Mutation review of a minibinder against a bacterial MerR-type HTH protein

The target is a bacterial protein containing a MerR-type helix-turn-helix domain, and the sequence used may be just one domain of it.

Target sequence: MHVQNYTPGEILEKVGKGLNRDKLAYFVREGYLQPQKVQRGGQVYKYYLESDLWILDRAMMYMEKYQTRPRAAFERARQEFQQTELKLE

Starting binder, 90 residues: DEEEEEEERAFEALKREARELLRELRRSLRRNRSVAAKLRLLRVFMRRLRILRRRFGGTDSIRFQAIFAIVERKFERLRRRLREEEEEEQ

A model of the two together, with the target as the first chain:
Amino acid sequence: MHVQNYTPGEILEKVGKGLNRDKLAYFVREGYLQPQKVQRGGQVYKYYLESDLWILDRAMMYMEKYQTRPRAAFERARQEFQQTELKLE
Amino acid sequence: DEEEEEEERAFEALKREARELLRELRRSLRRNRSVAAKLRLLRVFMRRLRILRRRFGGTDSIRFQAIFAIVERKFERLRRRLREEEEEEQ
Repeated sequence: MHVQNYTPGEILEKVGKGLNRDKLAYFVREGYLQPQKVQRGGQVYKYYLESDLWILDRAMMYMEKYQTRPRAAFERARQEFQQTELKLE
Repeated sequence: DEEEEEEERAFEALKREARELLRELRRSLRRNRSVAAKLRLLRVFMRRLRILRRRFGGTDSIRFQAIFAIVERKFERLRRRLREEEEEEQ
């Protein structure tokens, strides 16, 4: 109920910022995001977690506003998420 | 940029409020030994989380919504544990 999984289309809609399927595929191919893969009816579907949504959104903000290189942007965004979770422990 | 700074201050305030809400819950649970009372308290705190969402909310900001999701997940895990304890008592 409170675990939210997102489809690629939902990620594109929620993040915006010029994100498209090609950019999302690039980030996954480079290993910056690791979606969950679920096999259904002979096809493999990709699902993203709430943390992936956070990380992607913040990484794109860093790349756009501060011209941070992609790997560093995702690293910073991931650390932000982890630090935030720890503060709420 | 002023807009960015304002959002950062609001986000920091949200984090503080969420942390305090969790702290208050933990204190209340310690003062109440009954599983049934703890479940009633948890329902109260779930309502307080909805109120907090309204105060900071209306925003579709991904990281603001993620704070609410993190706290909701903690509440649901606790609820599940308490219901298991309730069943063991019966």

The site is mostly helical, with a hydrophobic patch at the target's Val15, Leu53 and Trp54, another at Leu88, and charged residues around both. The binder meets it with helices 1 and 3. All structures and binding outcomes here are computed, not measured. Each step adds mutations to the working design, the best binder so far.

1. When D1Y, L22Y, R63W and E72Y are introduced, the predicted complex is far weaker. Binder Leu22, Arg63 and Glu72 start against the target's Leu88, Trp54/Arg58 and His2, respectively, while Asp1 has no stable partner. The aromatics may crowd the interface, but the variant has no reliable pose to show it.

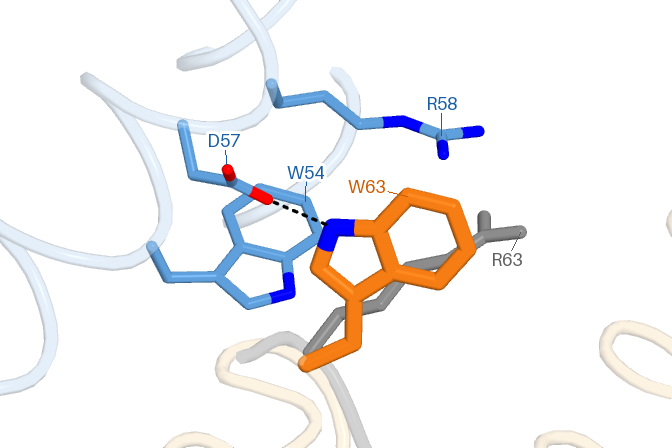
R63W beside target Trp54, Asp57 and Arg58, with the old side chain gray, the new one orange and target residues blue. The close-ups each come from a single predicted structure, whose polar contacts are dashed; the text goes by what most predictions agree on, which may be fewer bonds.

2. Grafting F11R, A18L, I62Y and K74L onto the working design greatly loosens its predicted grip. The mutations replace the binder's contacts with target Trp54 (Phe11), Val15, Leu53 and Asp57 (Ile62), and Leu88 and Glu89 (Lys74), plus Ala18's slight brush with Leu88. The variant cannot be placed with confidence, so the cause is open.

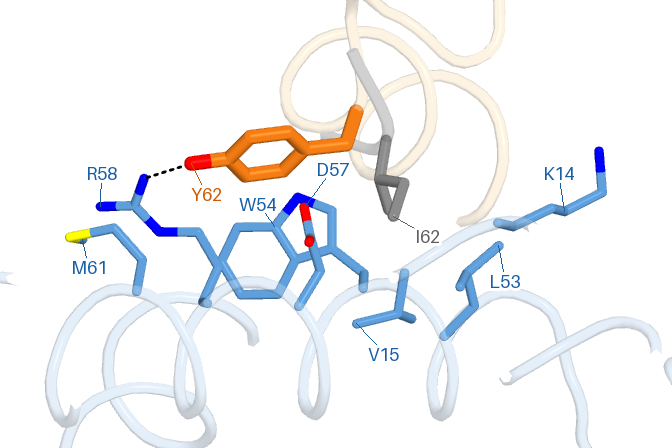
I62Y among target Lys14, Val15, Leu53, Trp54, Asp57, Arg58 and Met61.

3. E4L, L22E, I62S and E76A together impair predicted binding. The pose is again uncertain. Binder Glu4 can no longer pair with target Lys65, and the side chain touching target His2 is trimmed. Polar residues at binder 22 and 62 probably suit their largely hydrophobic surroundings poorly.

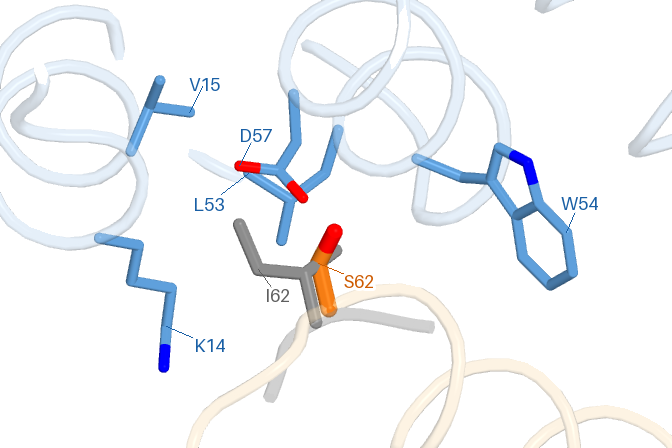
I62S, laid onto the earlier design's pose, near target Lys14, Val15, Leu53, Trp54 and Asp57.

4. With A66V and E76D, the modelled complex is tighter. Binder Val66, on helix 3, keeps alanine's contact with target Trp54 and also reaches Glu50, plausibly filling spare room, while Asp76 lets go of target His2. Binder Arg19 and Ile67 gain contacts with target Lys87 and Trp54, respectively, and binder Arg73 now forms a salt bridge with target Glu50. Both mutations enter the working design.

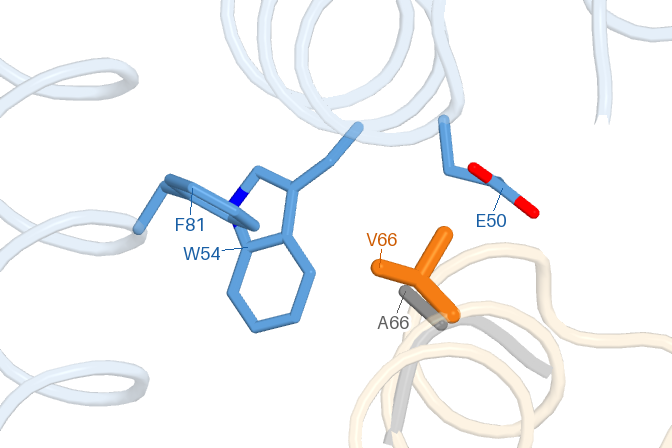
A66V beside target Glu50, Trp54 and Phe81.

5. Adding I62W and R73N sharply loosens the predicted grip. No dependable pose emerges. Tryptophan may be too large for binder Ile62's place against target Val15 and Leu53, and neutral asparagine cannot keep the salt bridge to target Glu50.

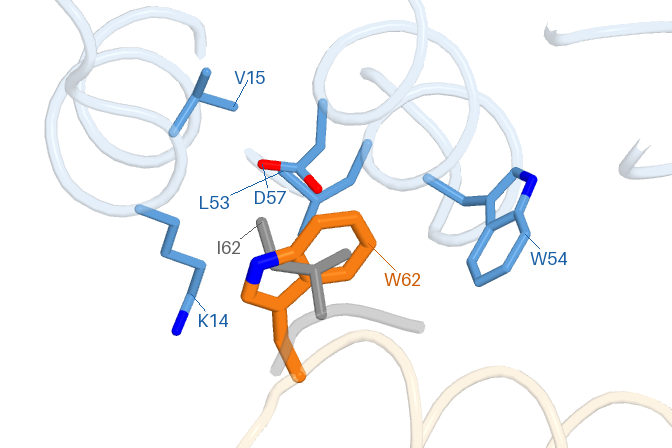
I62W among target Lys14, Val15, Leu53, Trp54 and Asp57.

6. R63M with R79K severely impairs predicted binding. Binder Met63 still lies against target Trp54 and Arg58, and it removes a close approach of like charges. Binder position 79 has no lasting contact before or after. These contacts do not explain the loss.

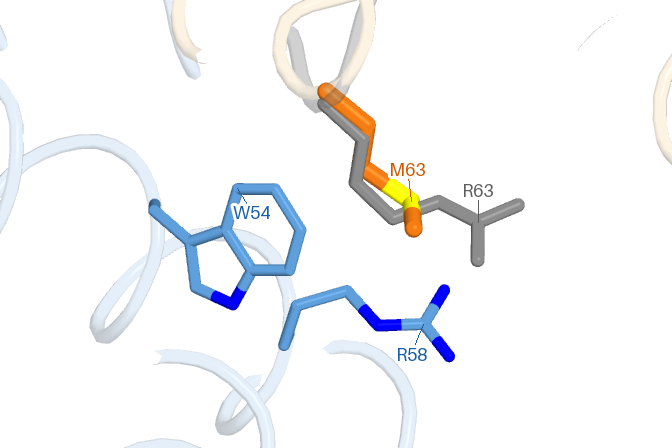
R63M beside target Trp54 and Arg58.

7. When K15L and E85Q are introduced, the predicted complex is tighter. Binder position 15, on helix 1, shifts from target Thr84 to Leu88, a natural partner for leucine. Binder position 85 stays out of contact, and Ile67 loses target Trp54. The new hydrophobic pairing is the likelier cause, though it is not tested alone. Both mutations are kept.

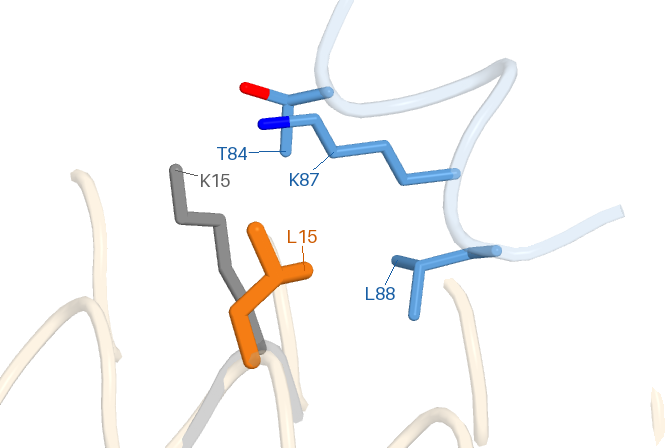
K15L near target Thr84, Lys87 and Leu88.

8. Grafting on I62Y, A69R, I70Y and R73K greatly loosens the modelled grip. Binder Tyr62 trades target Val15 and Asp57 for Glu50, Trp54 and a hydrogen bond to Tyr6. Binder Arg69 takes over the Glu50 salt bridge, leaving Lys73 bonded to the backbone of target His2. Binder Tyr70 loses target Phe81, and Lys74 loses Leu88. The new polar contacts, which include binder Glu8 with target Arg58, apparently cannot repay the disturbed packing.

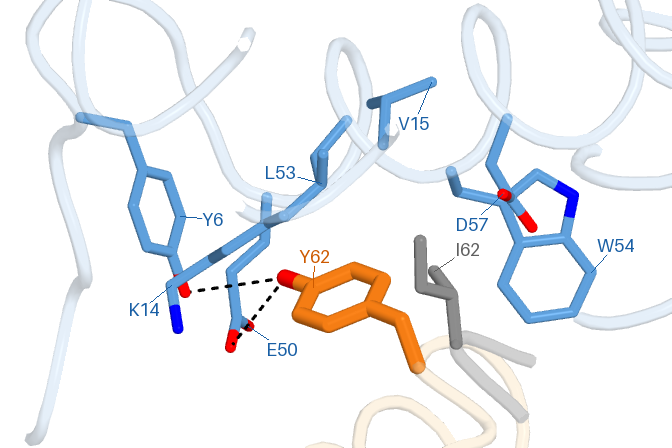
I62Y among target Tyr6, Lys14, Val15, Glu50, Leu53, Trp54 and Asp57.

9. L22F with R63Q markedly impairs predicted binding. Binder Phe22 only grazes target Leu88, where leucine sits snugly. Binder Gln63 keeps target Trp54 and hydrogen-bonds to Arg58, and Ile67 picks up target Thr84. Poorer fit at 22 may contribute, but relieving the charge clash at 63 again accompanies a loss.

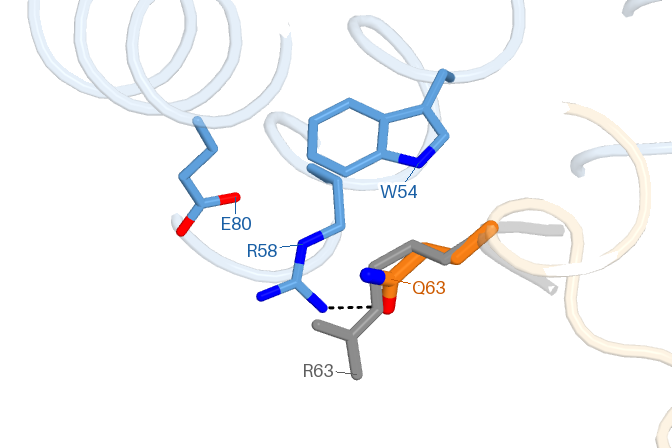
R63Q near target Trp54, Arg58 and Glu80.

10. With E5A, F11V, R19Q and M46Y, the computed complex is tighter. Binder Gln19 keeps arginine's packing and backbone hydrogen bond with target Lys87, without bringing a positive charge near it. Binder Val11 gives up target Trp54, Ile67 loses Leu88, and binder positions 5 and 46 remain out of contact. New polar links join binder Glu4 to target Tyr66, Glu8 to Arg58 and Gln65 to Lys14, suggesting a slight reseating. All four mutations are carried forward, with none individually credited.

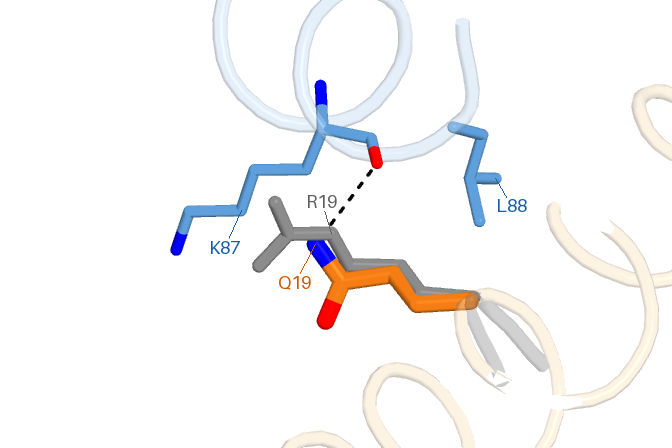
R19Q beside target Lys87 and Leu88.

11. Adding G57A and E72F leaves the predicted grip essentially unchanged. Neither the binder's loop position 57 nor helix 3 position 72 holds a target contact, before or after. The pair is not kept.

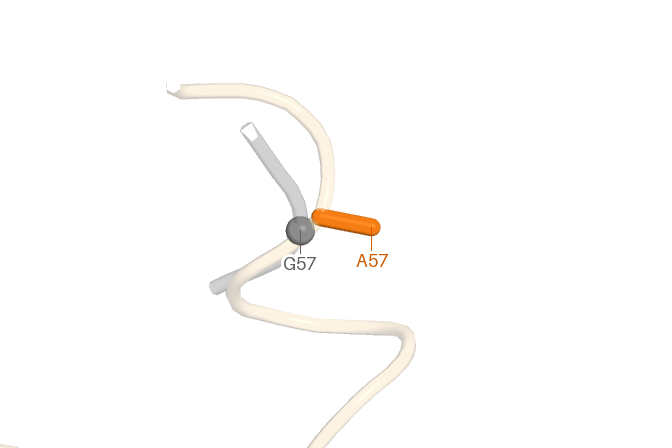
G57A, with no target residue close enough to draw.

12. K74I with R80A hardly moves predicted binding. Binder Ile74 only skims target Leu88 and Glu89, where lysine rests firmly on Leu88. Binder Ala80 drops target Met1, but Arg77 takes it up, perhaps compensating. The working design stands.

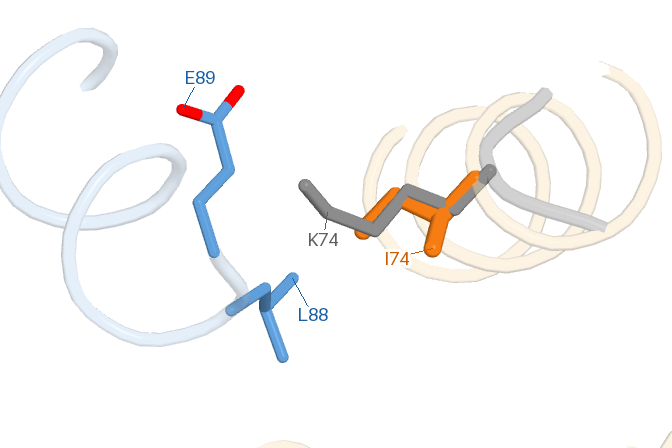
K74I beside target Leu88 and Glu89.

13. When E3A and E72F are introduced, the modelled complex is about as tight as before. Both binder positions stay free of stable target contacts, and neither mutation is adopted.

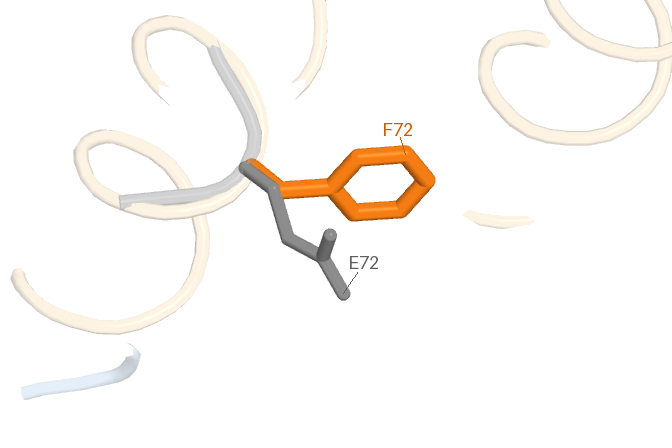
E72F, with no target residue near enough to show.

14. Grafting on L41I and Q65E leaves the predicted grip much the same. Binder Glu65 turns a hydrogen bond with target Lys14 into a salt bridge and also bonds to Tyr6. The cost of stripping water from a charge may offset that gain. Binder position 41, on helix 2, makes no lasting contact. Neither mutation is retained.

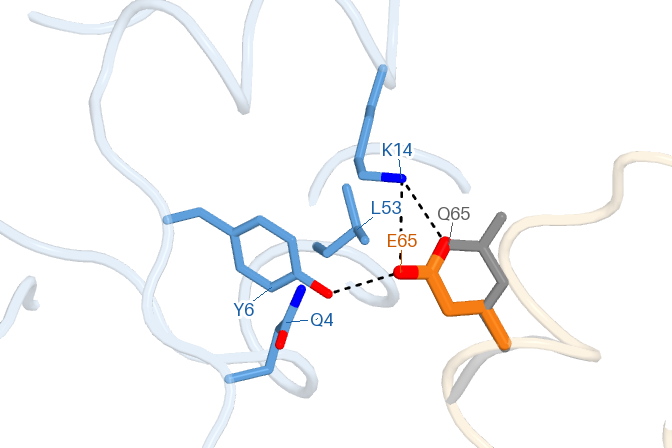
Q65E near target Gln4, Tyr6, Lys14 and Leu53.

15. E72F with K74I does little to predicted binding. Binder Phe72 now brushes target His2, Ile74 rests on Leu88 and Glu89, and binder Arg77 pairs with target Glu89. These peripheral contacts seem to add little, and the working design is unchanged.

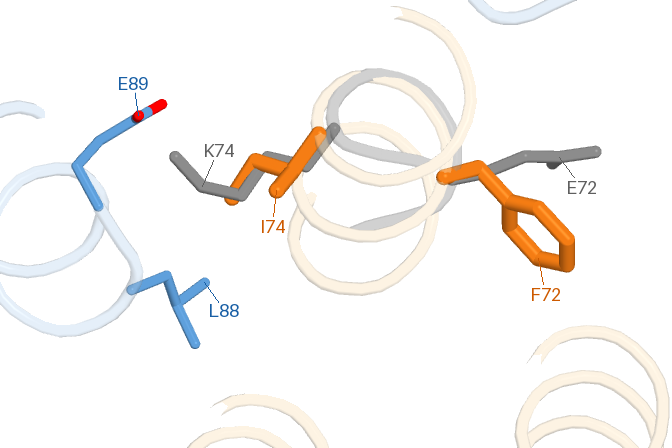
K74I and E72F, with target Leu88 and Glu89.

16. With L15Q, R63K, R73K and R80K, the predicted complex is far weaker. Binder Gln15 leaves target Leu88 for Lys87. Binder Lys63 keeps arginine's contacts, but Lys73 loses target Glu50 and Lys80 loses Met1. The links from binder Glu4 to target Tyr66, Glu8 to Arg58 and Ile62 to Val15 also go. Preserving charge is apparently not enough, although L15Q may share the blame.

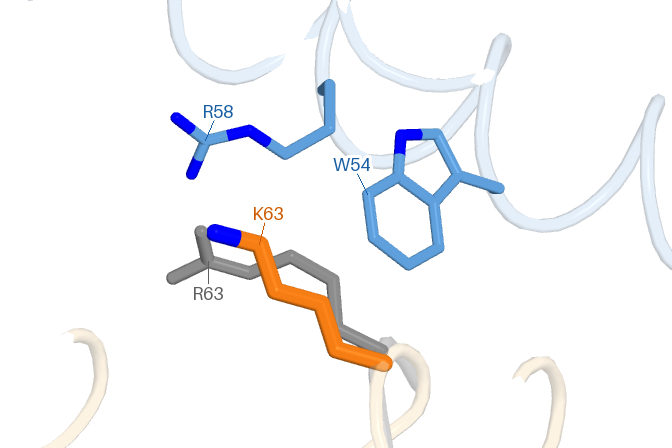
R63K beside target Trp54 and Arg58.

17. Adding E8L, Q19L, L22F and K74L greatly loosens the predicted grip. Binder Leu8 loses the salt bridge to target Arg58, and Glu4 takes it over at the expense of target Tyr66. Binder Leu19 exchanges its hold on target Lys87 for Leu88, which Phe22 and Leu74 now scarcely reach. Extra hydrophobicity seems a poor substitute for fit and hydrogen bonding.

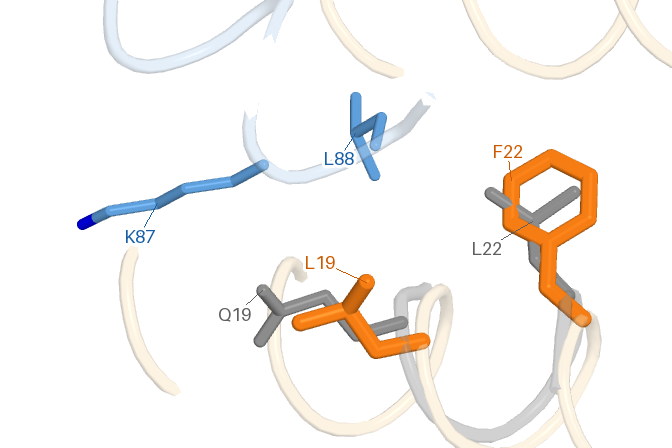
Q19L and L22F near target Lys87 and Leu88.

The best design overall is the one from step 10, carrying E5A, F11V, K15L, R19Q, M46Y, A66V, E76D and E85Q. It is predicted to bind far better than the start, with a confidently modelled interface.

Final binder: DEEEAEEERAVEALLREAQELLRELRRSLRRNRSVAAKLRLLRVFYRRLRILRRRFGGTDSIRFQVIFAIVERKFDRLRRRLREQEEEEQ

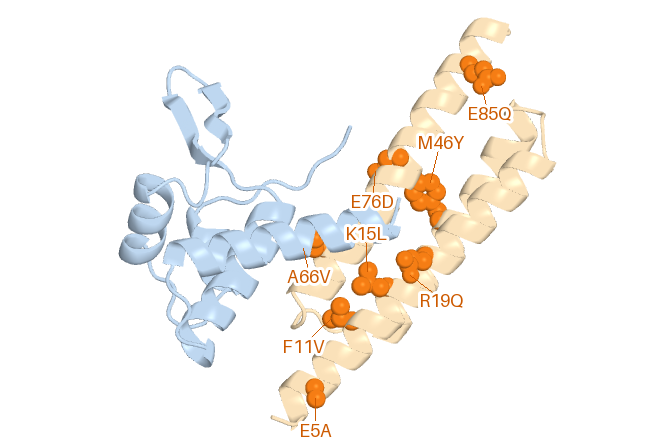
The final complex, with the target pale blue, the binder pale orange and side chains that differ from the start as orange spheres.

The predictions favor medium-sized aliphatic side chains at the center of the interface, though every mutation was tested in combination. On the binder, Ile62 covers target Val15 and Leu53, Val66 and Ile67 meet Trp54, and Ile70 spans Phe81 and Leu88. Binder Leu15 and Leu22 also enclose target Leu88.

Around this core, the predictions favor binder Arg63 against target Trp54, despite nearby Arg58, and Arg73 paired with target Glu50. Every variant replacing either arginine fares much worse. Binder Gln19 suits the backbone of target Lys87, while the acidic Asp1, Glu4 and Glu8 meet target Lys65, Tyr66 and Arg58, respectively. Binder positions 65, 72, 74 and 80 tolerate some change. The predictions argue against aromatics at binder 22 and 62, polar residues in the hydrophobic patches, and lysine in place of the key arginines.